A leucine on one of the target's helices is the meeting point of this site: side chains from the first, second and last helices of the starting binder all gather around it. The target is a Fis family transcriptional regulator from Comamonadaceae, possibly just one domain of it, and the design is a 67-residue minibinder. However plausible they look, the structures and binding effects described here are computed predictions, not measurements.

Target sequence: MGLPRYRIPQPRQKANVDTLRKALQRASRLTEAEIRETMDAVRQCATRMREGVATELQVQTLRSTMLIALEIERLGYVRGMSGHIDAALVAIKSVLDRGNESGEWHPTPLRYYELDAITCMVDLHDHQLRQLSAAELHTASKRVIAHMQSQGGGELLHVAPSDLGLEVSA

Starting design: NRFEEILRRLGGPAADAFIAALISAASFIDEFLESDDDDEELSELFGETSGEFLEYARAFLRYLRSQ

Here is the predicted structure of the unmutated complex.
């Protein structure tokens, strides 16, 4: 039985309760638990960078975080952070270039100004998340995703959960 | 870990897009993930239904926190 992927609306569906409910959910702020789930992971990445033992993935995670922060600034949802975001992105680029200089990733110690820029921006991104609605973060994230896909010059590889080795706790 | 291997295979911009989706997953409420527009973008990144995306994101964040 092949139901369409799309929702199958009732005759009055565009003006119905489901449409209003979706709009209200999109206007909701992120919960404290949602913010902590994200920012605890991001802060761990920054901690490993401070300790000089970050994996390339951890540094790339900080880069993507800062790209989202930049898009939030560009959209005007939370303003006043452009200089901090720029400093953090410059720092992240230096760390990635330095760590990959040999042709494979090797973590290196941060310079003081790199640590300062990264730590400051992580705290400022926590602040951004507390000011945003879910819809605003969704819009910023989709724009970052689309921009990065256009810079890649091709289709992304389709990746299933089993291809990533992800396991869901029961 | 497999996240690290797969992100290396994806390359720079694709890896950035993949990570951006995972770390902002809290903004992808069920109704977004069920719409054609959002589902198509996520399927192009992950190759699966939007319903599994949040499980992906939580596993990724747990992995990062454990490192």
């Amino acid at each position: 039985m092949g139901l369409p992927r799309y929702r199958i609306p009732q005759p009055r569906q565009k003006a119905n309760v489901d449409t209003l409910r979706k709009a209200l959910q999109r206007a909701s702020r992120l919960t404290e638990a949602e913010i902590r789930e994200t920012m605890d992971a991001v802060r761990q990445c920054a901690t490993r960078m401070r300790e000089g033992v970050a994996t390339e993935l951890q540094v790339q995670t900080l880069r993507s975080t800062m790209l989202i922060a930049l898009e939030i600034e560009r959209l005007g949802y939370v303003r006043g952070m452009s200089g901090h975001i720029d400093a953090a992105l410059v720092a992240i680029k230096s760390v990635l270039d330095r760590g990959n200089e040999s042709g494979e990733w090797h973590p290196t110690p941060l310079r003081y100004y790199e640590l300062d820029a990264i730590t400051c921006m992580v705290d400022l991104h926590d602040h951004q998340l507390r000011q945003l609605s879910a819809a605003e973060l969704h819009t910023a994230s989709k724009r970052v995703i689309a921009h990065m896909q256009s810079q890649g010059g091709g289709e992304l590889l389709h990746v299933a959960p089993s291809d990533l080795g992800l396991e869901v706790s029961a | 870990n497999r996240f690290e291997e797969i992100l290396r295979r994806l390359g720079g911009p694709a890896a950035d897009a993949f990570i951006a989706a995972l770390i902002s997953a809290a903004s992808f409420i069920d109704e977004f993930l069920e719409s054609d527009d959002d589902d198509e973008e996520l399927s192009e990144l992950f190759g699966e239904t939007s319903g599994e995306f949040l499980e992906y994101a939580r596993a990724f964040l747990r992995y990062l926190r454990s490192q």

That leucine is target Leu57. Binder helix 2 lies against the target helices carrying Arg63 and Ile145, while helices 1 and 5 meet a target loop around Pro161 and Leu164. Every change is to the binder, and each step is compared with the baseline, the best design so far.

## Step 1: Ile6 and Asp16

Ile6→Tyr alters a contact with target Leu164. Asp16→Phe replaces a residue that forms a salt bridge with target Arg63, makes a backbone hydrogen bond to Ser64 and rests against Leu67 and Met148. Predicted affinity is much lower, and the binder cannot be placed reliably. Phenylalanine cannot keep the salt bridge, and either new ring may crowd its neighbours.

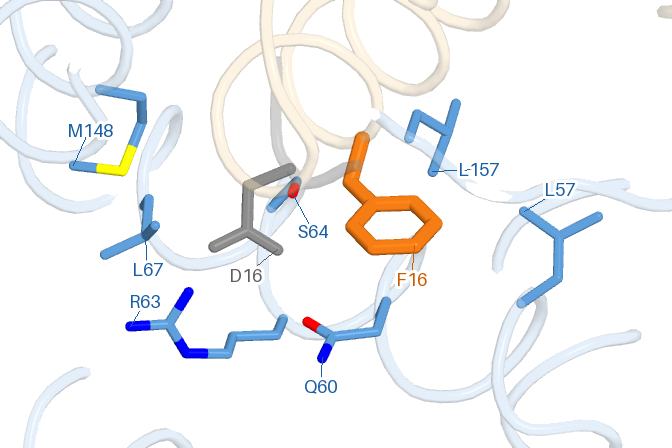
Asp16→Phe, with the old side chain in gray, the new one in orange and target residues, including Arg63, Ser64 and Met148, in blue. In every panel, a dashed line is a polar contact in that particular model; a bond that most other predictions lack is treated as absent in the text.

## Step 2: Phe3, Glu31, Glu40 and Gly47

Phe3→Leu comes with Glu31→Ser, Glu40→Trp and Gly47→Ile. Only Phe3 has a steady partner, target Leu166. The set is predicted to impair binding. Leu3 reaches target Leu57 and Leu164, Ser31 skims the surface, and the other two stay clear. Binder Leu7 loses target Leu57 and binder Ile23 loses target Ser64 and Thr65, so the new packing may come at the expense of the old.

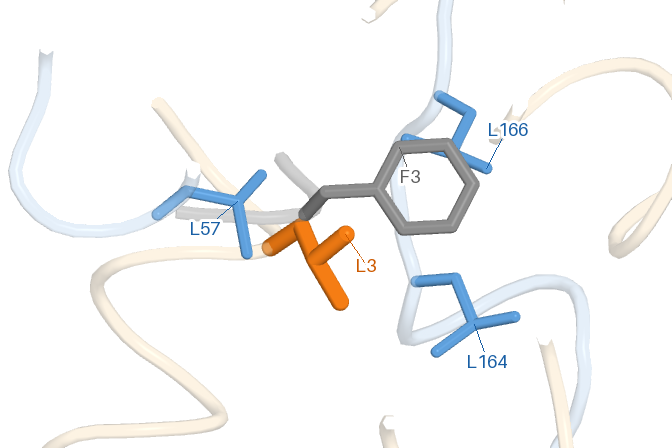
Phe3→Leu beside target Leu57, Leu164 and Leu166.

## Step 3: Asp16, Ser24, Glu31 and Asp36

Asp16→Gln changes the partner of target Arg63, and Ser24→Ala removes a hydroxyl bonded to target Ser141. Glu31→Ser and Asp36→Ser involve no established contacts. Predicted binding is reduced. Gln16 hydrogen-bonds to target Gln60, Arg63 and Ser64, and Ser31 to target Glu34, but these bonds perhaps fail to repay the lost charge pair and the bond to Ser141.

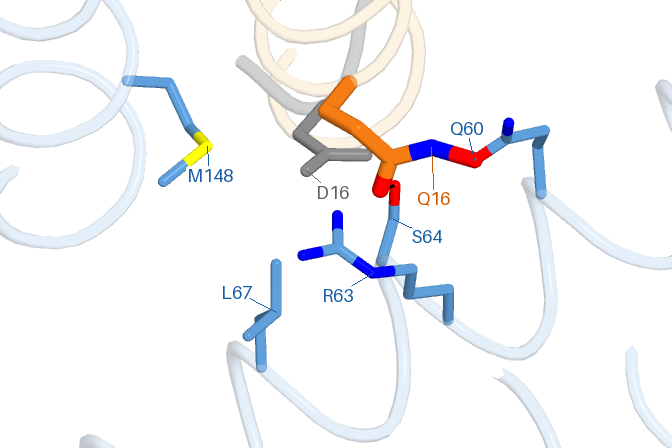
Asp16→Gln with target Gln60, Arg63 and Ser64.

## Step 4: Ile23, Phe32, Asp36 and Arg65

Ile23→Val shortens a side chain lying against target Ser64, Thr65 and Ile68. Arg65→Leu replaces one that bonds to the backbone of target Glu37 and touches Asp40 and Ala41. Phe32→Tyr and Asp36→Arg sit outside the interface. The result is a predicted loss. Val23 only grazes the target, and Leu65 meets target Asp40 and Gln44 without the hydrogen bond. Either difference could be responsible.

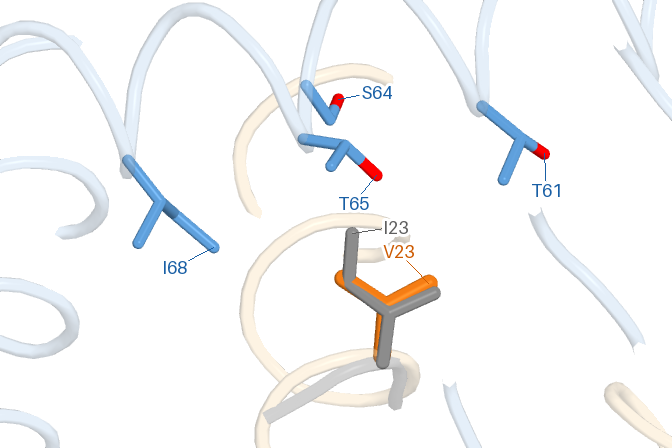
Ile23→Val facing target Thr61, Ser64, Thr65 and Ile68.

## Step 5: Leu10 and Glu52

Leu10→Phe enlarges a loop residue with no regular target partner, and Glu52→Asp shortens one resting on target Pro161. This variant is expected to be a much weaker binder. Phe10 finds target Leu156 and Val159, but Asp52 loses contact and the binder shifts, rearranging contacts at the end of helix 2. Making room for the ring may disturb the fit elsewhere.

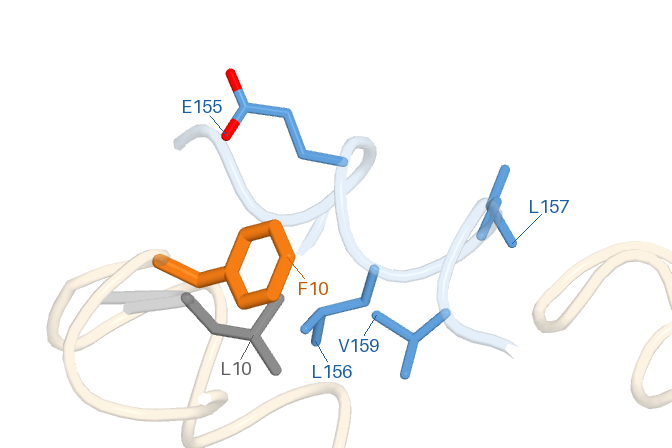
Leu10→Phe near target Leu156 and Val159.

## Step 6: Gly47 and Tyr56

Gly47→Thr alters a loop residue without lasting target contact, while Tyr56→Leu removes a helix 5 ring lying on target Pro161, Leu164 and Leu166. A large predicted loss follows, with no dependable pose. The binder loop may need glycine's flexibility, or leucine may fit poorly at position 56. The pair does not separate these explanations.

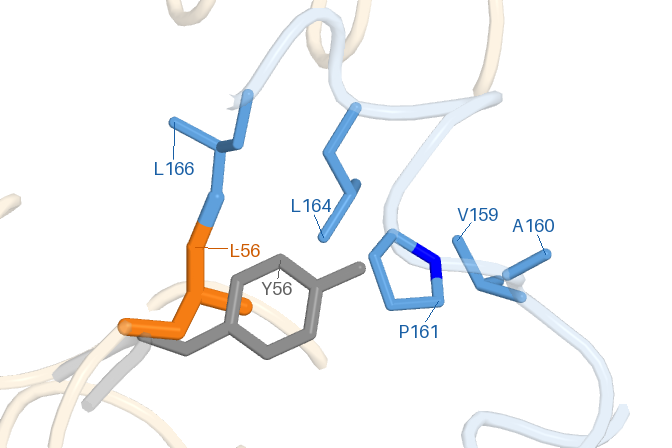
Tyr56→Leu with target Pro161, Leu164 and Leu166.

## Step 7: Ile6 and Ile19

Ile6→Tyr, beside target Leu164, is now paired with Ile19→Gln. Ile19 projects from helix 2 onto target Leu57, Gln60, Thr61 and Ser64. Predicted binding is sharply reduced, and the binder's placement is uncertain. Burying a polar amide in place of isoleucine is probably costly, although Tyr6, shared with step 1, is also suspect.

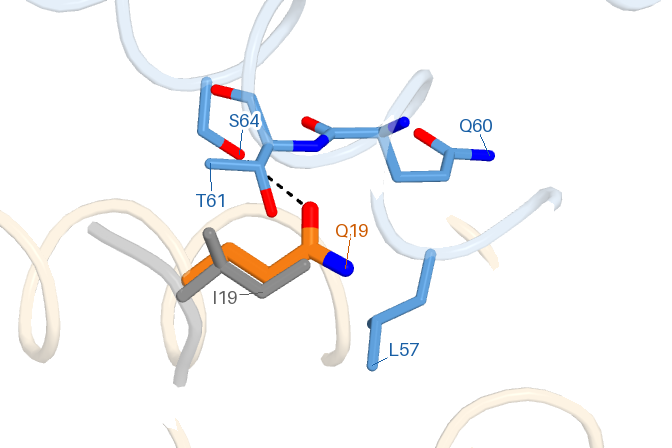
Ile19→Gln among target Leu57, Gln60, Thr61 and Ser64.

## Step 8: Ile6 and Arg9

In helix 1, Ile6→Val trims the residue touching target Leu164, and Arg9→Glu reverses a charge that has no steady target partner. Predicted affinity is lower. Val6 still touches Leu164 and Glu9 remains free, so the contacts do not explain the result. Repulsion from target Asp163 is one possibility.

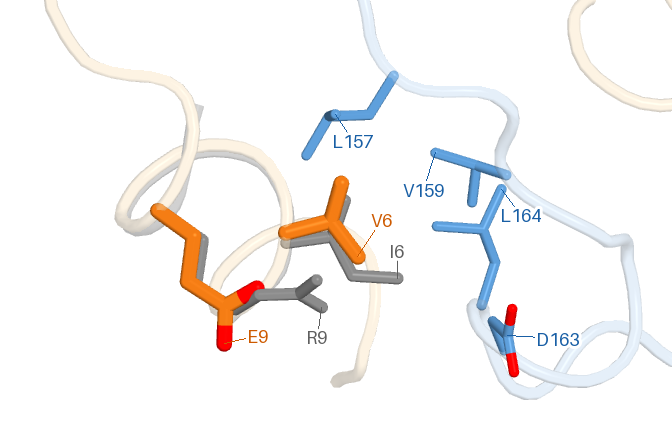
Ile6→Val and Arg9→Glu near target Val159, Asp163 and Leu164.

## Step 9: Glu48 and Tyr56

Glu48→Leu replaces an acidic loop residue lying on target Pro161, and Tyr56→Gln replaces the ring against target Pro161, Leu164 and Leu166. The pair is predicted to improve binding, and both changes enter the baseline.

Leu48 covers target Pro161 and Leu164, while Gln56 keeps only Leu164. Binder Ile6 gains target Val159 and binder Leu45 gains target Leu157, though the contact with target Leu166 made by Phe3 and the bond to target Gln44 made by Gln67 are lost. Leucine plausibly suits this nonpolar patch better than glutamate and may take over part of the ring's role, but neither change is tested alone.

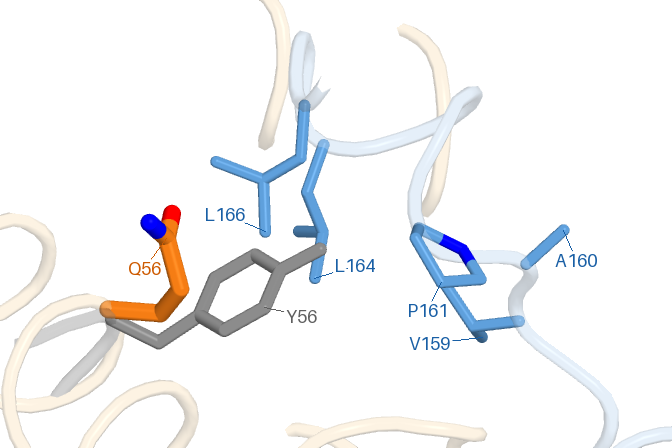
Tyr56→Gln beside target Pro161, Leu164 and Leu166.

## Step 10: Arg9, Phe18, Phe28 and Leu64

The changes are Arg9→Lys, Phe18→Ala, Phe28→Asp and Leu64→Ala. In the new baseline, Arg9 forms a salt bridge with target Asp163, Phe18 brushes the target loop, and Phe28 meets target Leu137 and His138. Leu64 nestles among target Ala41, Cys45, Leu57 and Thr61. Predicted affinity is far lower, and no reliable complex emerges. Alanine probably leaves a hollow at position 64, and losing Phe18 may weaken the binder's own core.

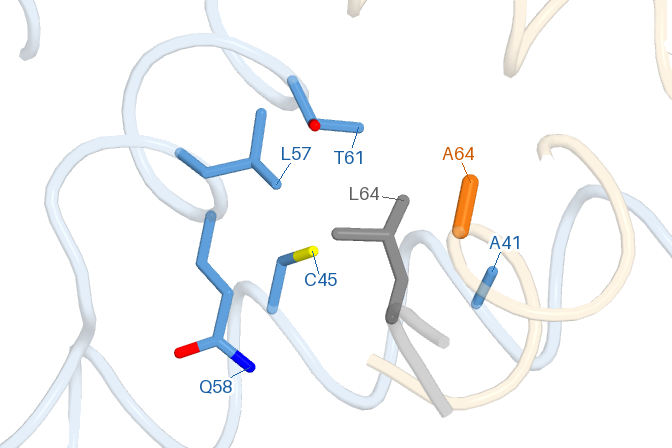
Leu64→Ala, laid onto the baseline pose, with target Ala41, Cys45, Leu57 and Thr61.

## Step 11: Arg9, Asp16, Ala20 and Ala21

Arg9→Tyr and Asp16→Pro replace the charged partners of target Asp163 and Arg63. Ala20→Ile and Ala21→Met enlarge residues facing target Ile68 and Ile145, respectively. Together they are predicted to impair binding severely. The binder moves and both salt bridges disappear. Met21 settles against target Ser141 and Ile145, but Pro16 and Ile20 make only glancing contact. Proline may distort helix 2, and the added bulk may push it out of position.

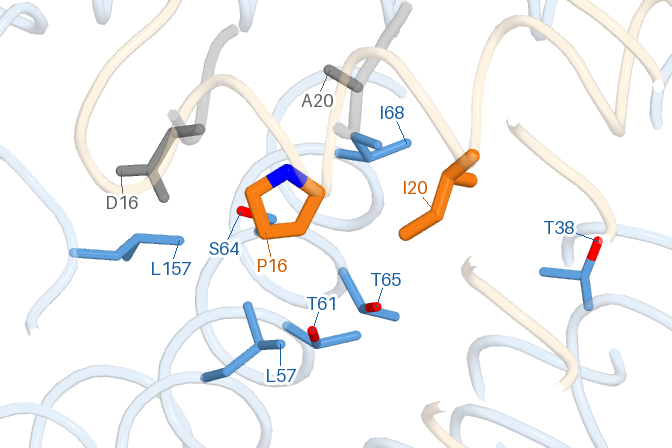
Asp16→Pro and Ala20→Ile, with the old binder laid onto the new pose, near target Thr61, Ser64 and Ile68.

## Step 12: Ile23 and Leu64

Ile23→Gln and Leu64→Gln make two hydrophobic residues polar, the first against target Ser64, Thr65 and Ile68, the second in the pocket by target Cys45 and Leu57. The predicted loss is large, and the pose is unresolved. These amides would likely give up water without finding good hydrogen-bond partners. As in step 10, Leu64 is implicated but not isolated.

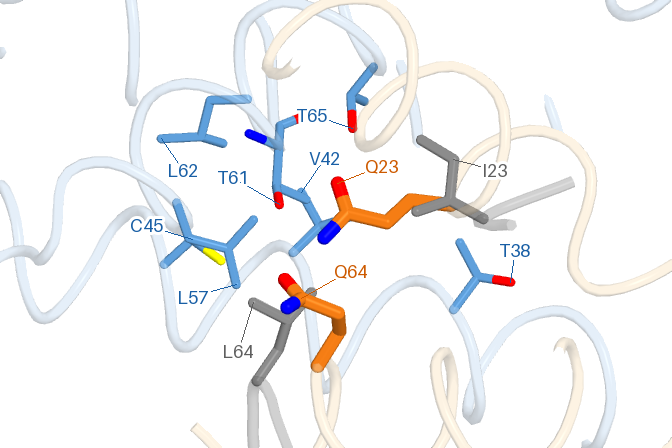
Leu64→Gln and Ile23→Gln, laid onto the baseline pose, with target Cys45, Leu57, Thr61 and Thr65.

## Step 13: Ala17, Phe28, Glu31 and Asp36

Ala17→Glu puts a charge where a methyl group meets target Ile145 and Met148, and Phe28→Val shrinks the residue on target Leu137 and His138. Glu31→Leu alters a faint contact with target Gln25, while Asp36→Gln lies off the interface. A much weaker binder is expected. Glu17 hydrogen-bonds to target Gln149, and Val28 and Leu31 both reach target Ala134. However, binder Ile6, Pro13 and Leu64 lose target Val159, Met148 and Leu57, respectively. A long, charged residue on this nonpolar surface may loosen the wider interface.

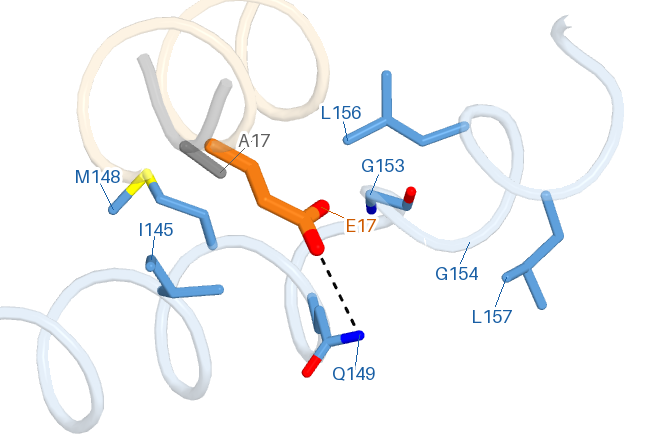
Ala17→Glu with target Ile145, Met148 and Gln149.

## Step 14: Leu7, Ser24, Ala26 and Gly47

Leu7→Trp enlarges a neighbour of target Leu57, and Ser24→Lys replaces the hydrogen-bond partner of target Ser141. Ala26→Asn and Gly47→Tyr alter light contacts, the former with target Glu34 and Thr38, the latter with target Pro161. Predicted binding is greatly reduced, with no trustworthy placement. Every change adds bulk, so crowding is a reasonable guess.

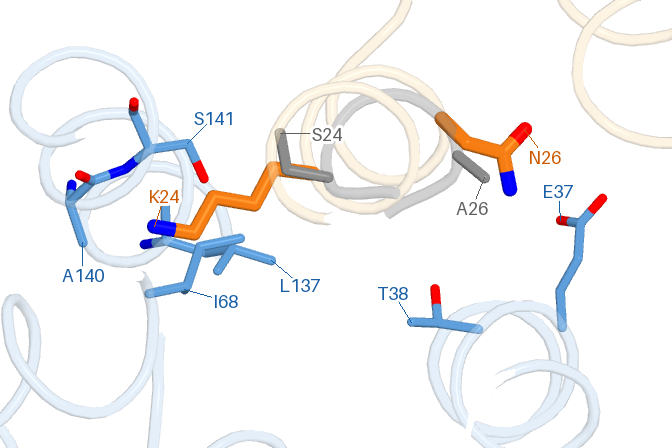
Ser24→Lys and Ala26→Asn, laid onto the baseline pose, near target Thr38, Leu137 and Ser141.

## Step 15: Asp39 and Leu45

In helix 4, Asp39→Asn neutralizes a residue grazing target His138, and Leu45→Gln replaces one resting on target Leu157. Predicted binding is essentially unchanged, and the baseline stays. Asn39 keeps its light contact, while Gln45 hydrogen-bonds to target Gln149 and binder Arg9 gains a bond to the backbone of target His158. The polar contacts may roughly offset the lost packing.

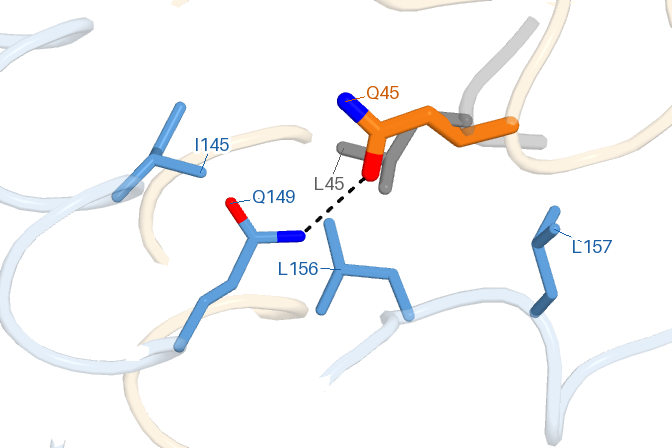
Leu45→Gln beside target Gln149, Leu156 and Leu157.

## Step 16: Arg9 and Phe46

Arg9→Asn shortens and neutralizes the partner of target Asp163. Phe46→Met replaces a ring skimming target Leu157 and Val159 through Pro161. The outcome is a large predicted loss. Both new residues touch the target loop only faintly, the salt bridge is gone, and binder Ile6 loses target Val159. The arginine and the ring may help hold this loop against the binder.

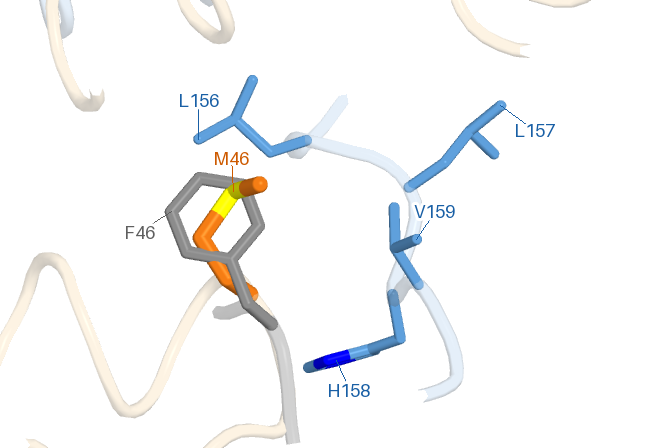
Phe46→Met alongside target Leu156, Leu157 and Val159.

## Step 17: Phe28, Ile29, Glu31 and Asp39

Phe28→Ser removes the ring on target Leu137 and His138, and Ile29→Pro alters the start of helix 3, where it has no steady target partner. Glu31→Ala and Asp39→Ser remove acids that brush target Gln25 and His138, respectively. Predicted affinity is higher, and all four changes are kept.

Pro29 now rests against target Glu34, Ser28 and Ala31 make slight contact, and Ser39 has none that persists. Binder Asp38 gains a salt bridge with target Lys142, and binder Leu64 adds target Gln58. Proline often suits a helix's first turn and may help seat this corner, though the credit belongs to the set.

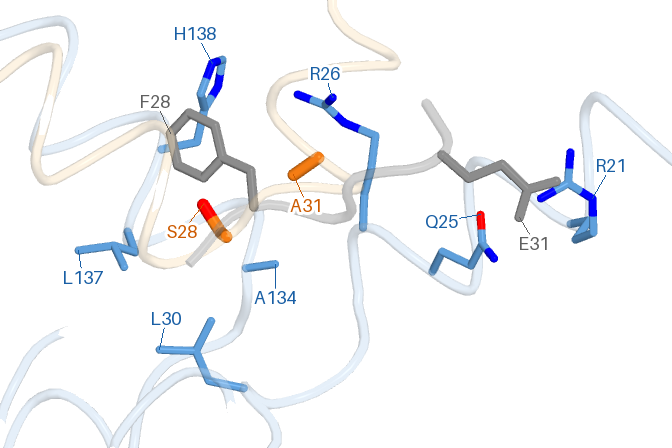
Phe28→Ser and Glu31→Ala near target Arg26, Ala134, Leu137 and His138.

## The final design

The design from step 17 is the best overall, with much higher predicted affinity than the start. It carries Glu48→Leu and Tyr56→Gln together with Phe28→Ser, Ile29→Pro, Glu31→Ala and Asp39→Ser.

Final sequence: NRFEEILRRLGGPAADAFIAALISAASSPDAFLESDDDSEELSELFGLTSGEFLEQARAFLRYLRSQ

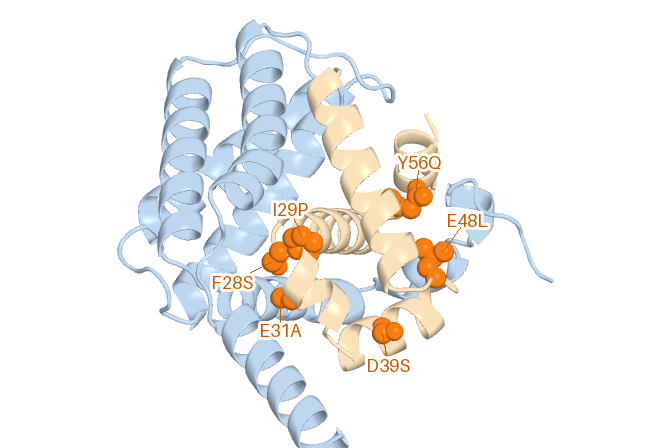
The final complex, with the target in pale blue, the binder in pale orange and side chains that differ from the start as orange spheres.

## What this target wants

Every step combines changes, so preferences at single positions are inferences. The predictions favor aliphatic side chains on the target's central helical surface: binder Leu7, Ile19 and Leu64 around target Leu57, and binder Ile23 against target Ile68. Where helix 2 approaches closely, they favor small residues, namely Ala17, Ala20, Ala21 and Ser24, the last bonded to target Ser141.

Along the target loop from Leu156 to Leu166, the favored surface is mostly nonpolar, built from binder Ile6, Phe46 and Leu48. Glutamine is tolerated at position 45, and at 56 alongside Leu48. The favored charge pairs join binder Asp16, Arg9 and Asp38 to target Arg63, Asp163 and Lys142, respectively. At the entrance to helix 3, small residues with a proline can replace an aromatic contact.

The predictions argue against breaking those charge pairs, shrinking the central hydrophobic residues or making them polar, and adding bulk at position 6 or along the close face of helix 2. They favor keeping this core intact, since new contacts alone often fail to raise predicted affinity.